The target is a DUF7674 family protein from Lactococcus taiwanensis: MINYDNANYVLINKFPKMREIYLEDEDYYEDLPYLFYESEFTPYIMKLIDTNSITQLKEVFEFIEKLLEMGDERLRTLVGVSVVESLFFENKFMENFEELSKLMGKHTLMEFHQCTDFKNRIENEQKK

The starting binder is an antibody Fv: VH: QVQLVQSGAEVQKPGASVKVSCKASGYTYTYLFINWVRQATGQGLEWMGWMILNDGATGYAQKFQGRVTLTRNTSISTAYMELTSLRSEDTAVYYCATPASERLPYIQPFSYWGQGTLVTVSS VL: DIQLTQSPSSLSASVGDSVTITCRASQGINIFLAWYQQRPGKVPEVLIYAASFLQSGVPSRFSGSGSGTDFTLTISSLQPEDVATYYCQKRSPSLNTFGQGTRLEIK

Backbone model:
Amino acid sequence: MINYDNANYVLINKFPKMREIYLEDEDYYEDLPYLFYESEFTPYIMKLIDTNSITQLKEVFEFIEKLLEMGDERLRTLVGVSVVESLFFENKFMENFEELSKLMGKHTLMEFHQCTDFKNRIENEQKK
Amino acid sequence: QVQLVQSGAEVQKPGASVKVSCKASGYTYTYLFINWVRQATGQGLEWMGWMILNDGATGYAQKFQGRVTLTRNTSISTAYMELTSLRSEDTAVYYCATPASERLPYIQPFSYWGQGTLVTVSS
Amino acid sequence: DIQLTQSPSSLSASVGDSVTITCRASQGINIFLAWYQQRPGKVPEVLIYAASFLQSGVPSRFSGSGSGTDFTLTISSLQPEDVATYYCQKRSPSLNTFGQGTRLEIK
């Protein structure tokens, strides 16, 4: 079953590069999935964008969609905060969003729309 | 409007432990990120860690990992910070603090702060 | 770990002056930086979040700018009530480090 308690395990079983990083400092990461996803998985995604690695990007967004669709509420919060929100504020990611969105499922797209809605609300508050 | 009310001042000896409570009220969202920040007299702010009150997920600053334990009692909306193996340099005011919203919580500042709890460690 | 270094550590200025406080991160932190004001004997209060967004109720003489590693807090017309220590803070799901603080005094 995919849930918050096994979030790190699911990630490292899917992506060999993440497994290598995790095992180098397992004690540090094992109780800190927010740290691991934010500090290692999100930069991995940005590197794939930098290298235009479309096949691997498709695998990444299929994985993210699976976590958001099949995970528990705690796992969805983790992914939304440490991955989606982090990517949303990366200029290079958002400059390519039209093309990257074609690789995303509906749950992933909904998370990005929520980020946009929130940002629009705080920007409107600033104009007052 | 969120309110954070902390337990009273503590005096402890070196080597002991202290547990500070933070009771939250007035929040309307599901995921309340309770952060702990300390400040020694005349010194700056030092972040210690956070806990999501409703589900117990935690994050710790590396300096405090292994010495601090964050726990909760959801039935009374209360977070706890326990610091072990106390030293004189742990003398500080300890604050709990939280963002105003669970949406995009890490771009949100700590909008609500508890009143602070003075912990004095003296031999 | 990410370290935040504020400059200057302290400053003294006159009412009406424009003052600038900088915060430098040891690694890029995008726009995930907040600024706080702590008046003597008080809890910290937020001024700016997401590098440049003014918190509701904060006077417009406060402004923030920057992204990546270099951030600035500006007070464009210093008032007597602005005597405080100012802190920058990196915000993230995993690490919420504060700068060491900048003490502001009025001449």

The site is mostly helical. It mixes acidic residues (Glu38, Glu73, Glu85, Glu111) with hydrophobic ones (Val81, Phe89, Phe118, Ile122) and the basic Arg74. Binder residues carry H: or L: for the heavy or light chain and are numbered sequentially along each, while target residues have no prefix. All structures and binding outcomes here are computer predictions, not measurements.

Each candidate makes one substitution in the baseline, the best design so far.

Q: What does L:F53L do in CDR-L2?

A: It scores about level with the baseline and is not kept. Leucine packs against Ile122 and Gln126 as phenylalanine does, but misses Glu123, and H:Gln108 leaves Phe118. The aromatic ring appears dispensable.

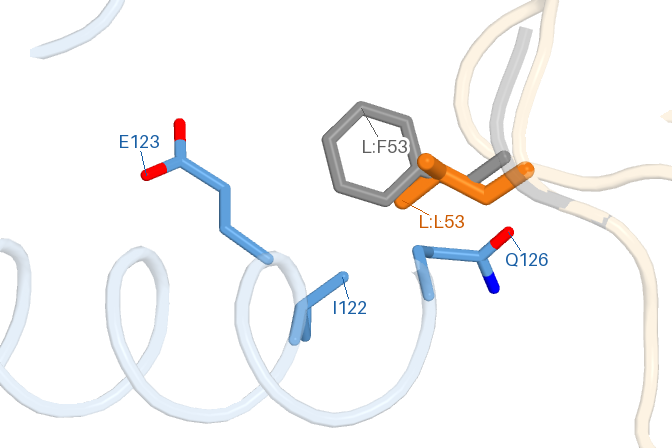
L:F53L is shown with the old side chain in gray, the new in orange, and target residues Ile122, Glu123 and Gln126 in blue. Dashes in these pictures mark polar contacts in a single prediction; a bond that most other predictions lack is treated as absent in the text.

Q: How does H:A57S fare in CDR-H2?

A: Predicted binding is essentially unchanged, so alanine stays. Packing against Tyr4 gives way to a hydrogen bond with Arg74, apparently an even trade.

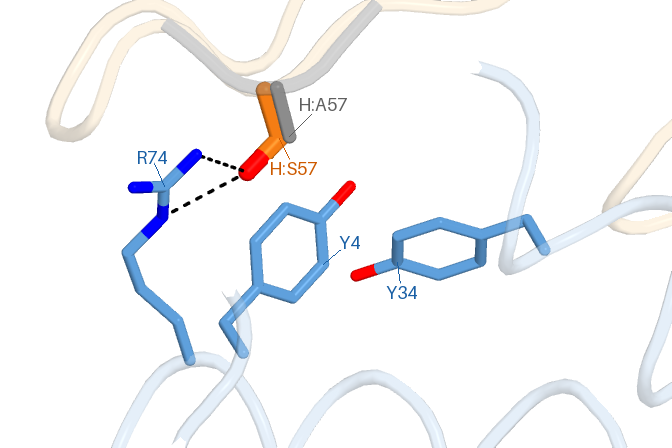
H:A57S is shown with Tyr4, Tyr34 and Arg74.

Q: What happens with L:N30F in CDR-L1?

A: The candidate scores far below the baseline. L:Asn30 rests against Phe89 and hydrogen-bonds to its backbone. Phenylalanine is bulkier and lacks the amide for such a bond, but this complex cannot be modelled reliably, so the cause is uncertain.

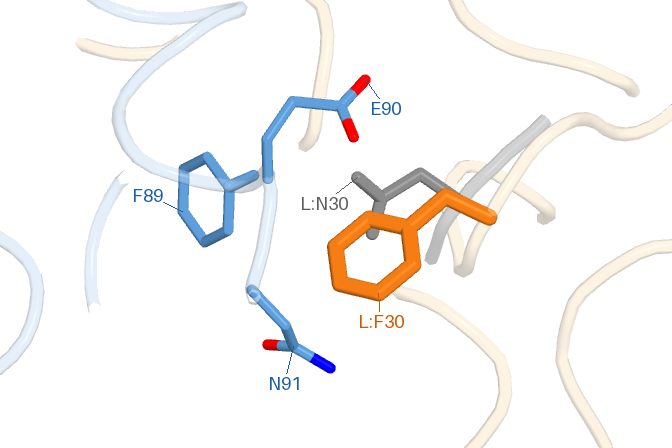
L:N30F is shown with Phe89, Glu90 and Asn91.

Q: What comes of H:Y106R in CDR-H3?

A: It is predicted to bind more tightly and becomes the baseline. Tyrosine lies against Val81, Glu85 and Ser86, hydrogen-bonding to the last. Arginine gives up the Val81 packing, keeps the rest, and adds a salt bridge to Glu38, a hydrogen bond to the Glu85 backbone and contact with Phe89. A long, positive side chain plausibly suits this acidic patch. Elsewhere, H:Tyr60 and H:Gln65 gain contact with Leu32.

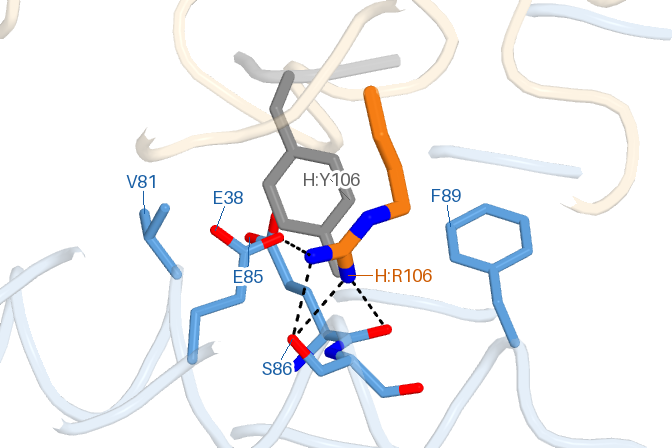
H:Y106R is shown with Glu38, Val81, Glu85, Ser86 and Phe89.

Q: How does L:S92N in CDR-L3 compare?

A: It underperforms in silico. L:Ser92 now only grazes Glu38, whereas asparagine hydrogen-bonds to it. However, H:Arg106 loses its Glu85 backbone bond and its Phe89 packing, which suggests that the larger side chain disturbs the arginine sharing Glu38.

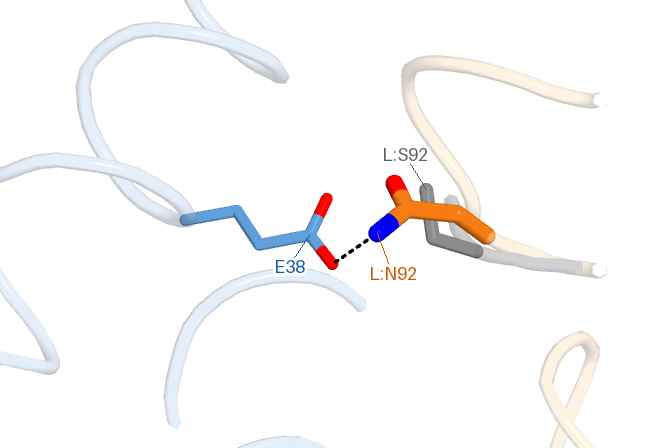
L:S92N is shown with Glu38.

Q: What is the effect of H:L104D in CDR-H3?

A: The result is a large predicted loss. Leucine nestles among Glu85, Phe89, Cys115, Phe118 and Lys119, with its backbone hydrogen-bonded to Glu85. Aspartate retains only the packing with Glu85 and Phe118, and brings a negative charge close to Glu85. Repulsion and lost hydrophobic contact probably both contribute.

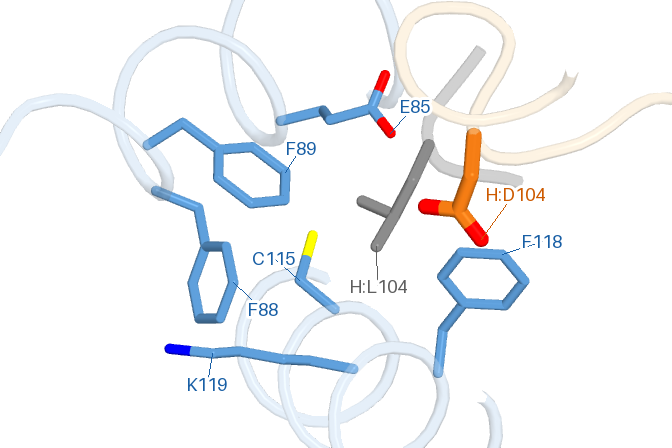
H:L104D is shown with Glu85, Phe88, Phe89, Cys115, Phe118 and Lys119.

Q: And H:R103I, next door in the loop?

A: This candidate is predicted to bind more weakly. Isoleucine preserves the contact with Phe118, but cannot make arginine's salt bridges to Glu85 and Glu111 or its hydrogen bond to Gln114. The position seems to need charge as well as packing.

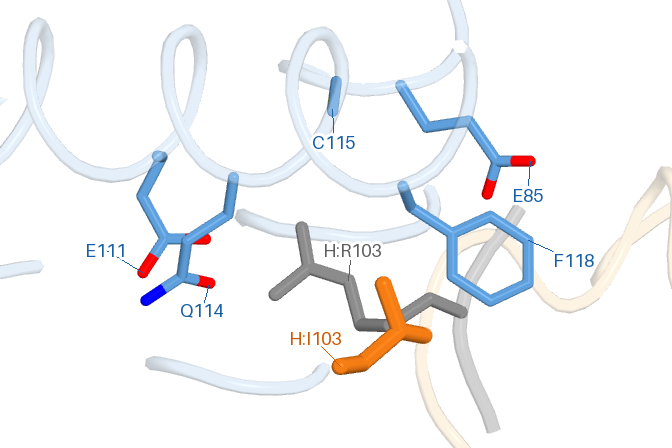
H:R103I is shown with Glu85, Glu111, Gln114 and Phe118.

Q: What does H:P105L do in CDR-H3?

A: It brings a large predicted gain and joins H:Y106R in the baseline. Proline sits against Val81, while leucine only brushes Val81 and Glu85, so its own contacts do not explain the result. H:Leu104 now reaches Ile122, and L:Tyr49 packs against Gln126, though some other contacts lapse. Removing proline's backbone constraint may let the loop settle differently.

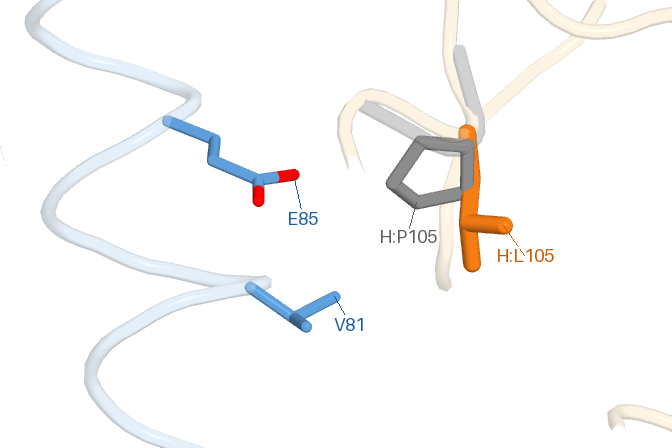
H:P105L is shown with Val81 and Glu85.

Q: How does L:N30P fare in CDR-L1?

A: It scores below the baseline. Asparagine by now has only glancing contact with Phe89, and proline makes no consistent contact with the target. H:Leu104 also slips off Ile122, so the cost may be indirect, perhaps through a change in loop shape.

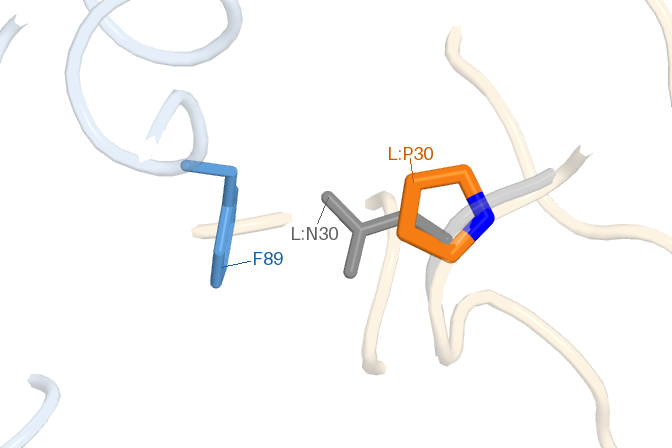
L:N30P is shown with Phe89.

Q: What follows from L:P93R in CDR-L3?

A: The candidate underperforms by a wide margin in silico. Proline fits against Glu38 and Val81, whereas the arginine variant yields no trustworthy placement on the target. A compact, rigid residue may be needed, but there are no new contacts to check this against.

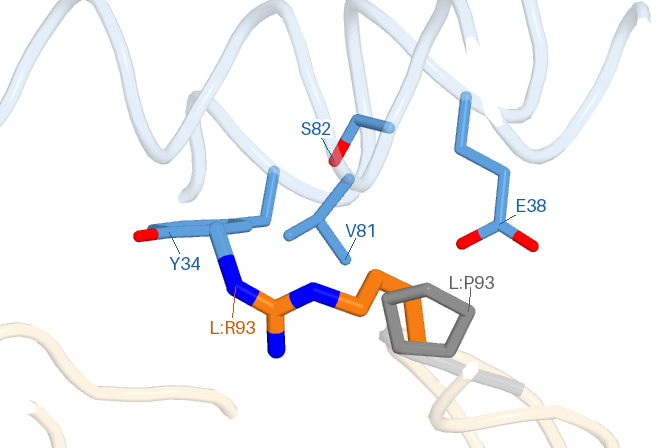
L:P93R is shown with Tyr34, Glu38, Val81 and Ser82.

Q: What about H:R106L in CDR-H3?

A: It gives a predicted loss. Leucine packs against Glu85, Ser86 and Phe89, but forfeits the Glu38 salt bridge and the hydrogen bonds to Ser86 and the Val81 backbone. H:Arg103 loses its salt bridges too. Since tyrosine and leucine each score below arginine, positive charge likely matters here.

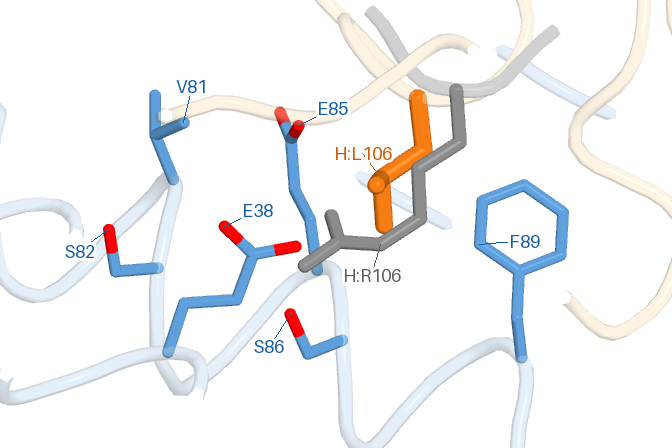
H:R106L is shown with Glu38, Val81, Glu85, Ser86 and Phe89.

Q: How does H:L105R, in the same loop, compare?

A: It is predicted to bind far more weakly. Arginine makes fuller contact with Val81 than leucine does, yet H:Leu104 loses Ile122, H:Tyr60 loses Leu32, and L:Tyr49 no longer packs against Gln126. Taken with proline, this suggests that the position matters more for seating the loop than for touching Val81, and that merely removing proline is not enough.

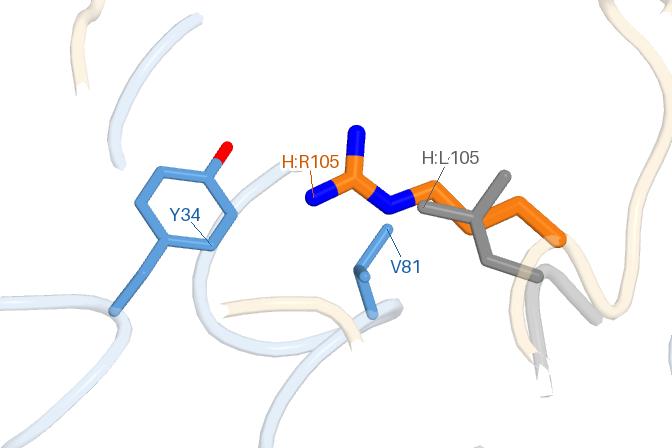
H:L105R is shown with Tyr34 and Val81.

Q: What happens with H:D55G in CDR-H2?

A: A large predicted loss follows. Aspartate lies against Arg74 and hydrogen-bonds to it through its own backbone, while glycine scarcely meets it. Losing an acidic side chain beside a positive residue, and loosening the loop, could both be costly.

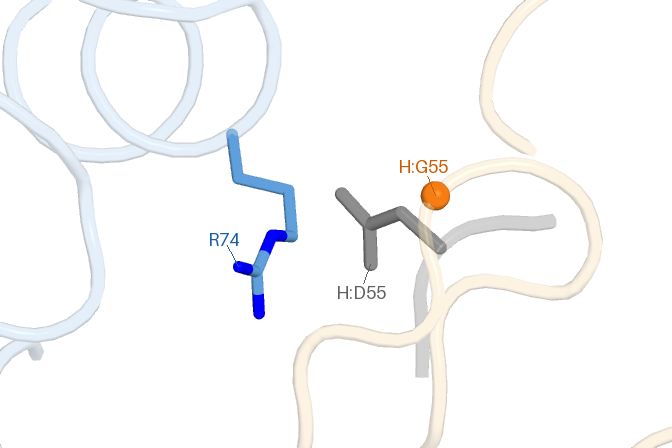
H:D55G is shown with Arg74.

Q: Where does L:S92T in CDR-L3 land?

A: It scores below the baseline. Threonine turns serine's faint contact with Glu38 into a hydrogen bond, but H:Arg103 loses its salt bridges and H:Leu104 loses Ile122. As with asparagine, the extra bulk seems to unsettle CDR-H3 by more than the new bond repays.

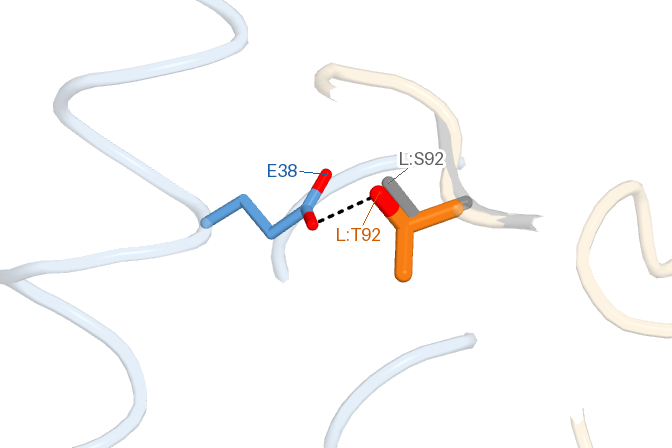
L:S92T is shown with Glu38.

Q: What is the effect of H:L104F in CDR-H3?

A: Binding is predicted to be much weaker. Phenylalanine keeps the backbone bond to Glu85 and the packing with Glu85, Cys115 and Phe118, but loses leucine's contacts with Phe88, Phe89, Lys119 and Ile122. Together with the aspartate result, this implies a pocket that selects for shape as well as hydrophobicity.

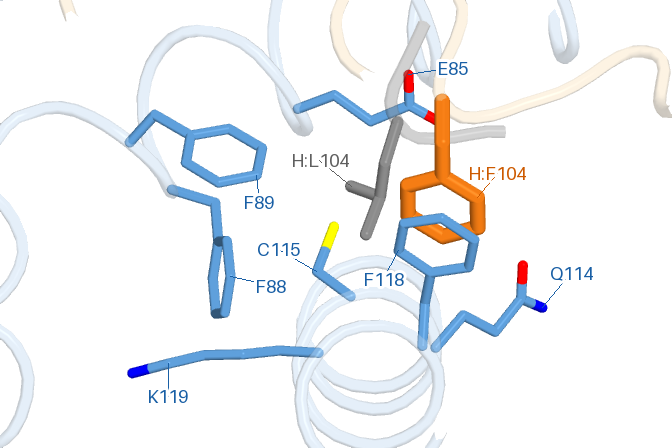
H:L104F is shown with Glu85, Phe88, Phe89, Cys115, Phe118 and Lys119.

Q: What does L:Y49N do in the framework?

A: It scores about the same as the baseline and is not adopted. Tyrosine leans on Gln126, which asparagine hardly reaches. L:Phe53 picks up contact with Gln126, possibly compensating.

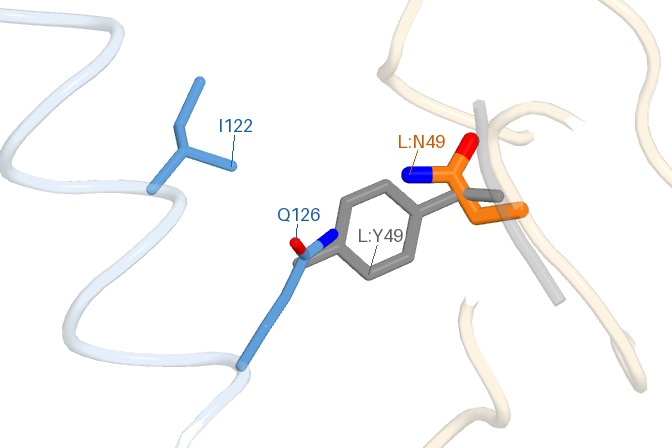
L:Y49N is shown with Ile122 and Gln126.

The best design overall carries H:P105L/H:Y106R, scores far above the start, and has a confidently modelled interface: VH: QVQLVQSGAEVQKPGASVKVSCKASGYTYTYLFINWVRQATGQGLEWMGWMILNDGATGYAQKFQGRVTLTRNTSISTAYMELTSLRSEDTAVYYCATPASERLLRIQPFSYWGQGTLVTVSS VL: DIQLTQSPSSLSASVGDSVTITCRASQGINIFLAWYQQRPGKVPEVLIYAASFLQSGVPSRFSGSGSGTDFTLTISSLQPEDVATYYCQKRSPSLNTFGQGTRLEIK

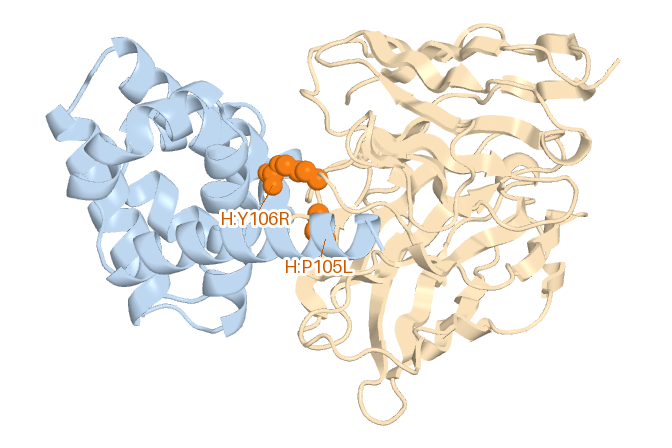
The whole final complex is shown with the target in pale blue, the binder in pale orange, and the H:P105L/H:Y106R side chains as orange spheres.

Q: What does this target want from a binder?

A: The predictions favor a CDR-H3 with positive charges flanking aliphatic residues. H:Arg103 pairs with Glu85 and Glu111, and H:Arg106 with Glu38. Between them, H:Leu104 fills the pocket lined by Phe88, Phe89, Cys115, Phe118 and Ile122, while H:Leu105 seems to help indirectly. Around this loop, they favor acidic H:Asp55 beside Arg74, compact L:Pro93 against Glu38 and Val81, small L:Ser92, and polar L:Asn30. H:Ala57, L:Tyr49 and L:Phe53 each tolerate the substitution tried.

The predictions argue against an acidic or aromatic replacement for H:Leu104, neutral replacements for either arginine, and proline or arginine in place of H:Leu105. They also disfavor glycine for H:Asp55, arginine for L:Pro93, and phenylalanine or proline for L:Asn30. Enlarging L:Ser92 is a predicted loss even when it adds a hydrogen bond, so a new contact is best weighed against what changes across the rest of the interface.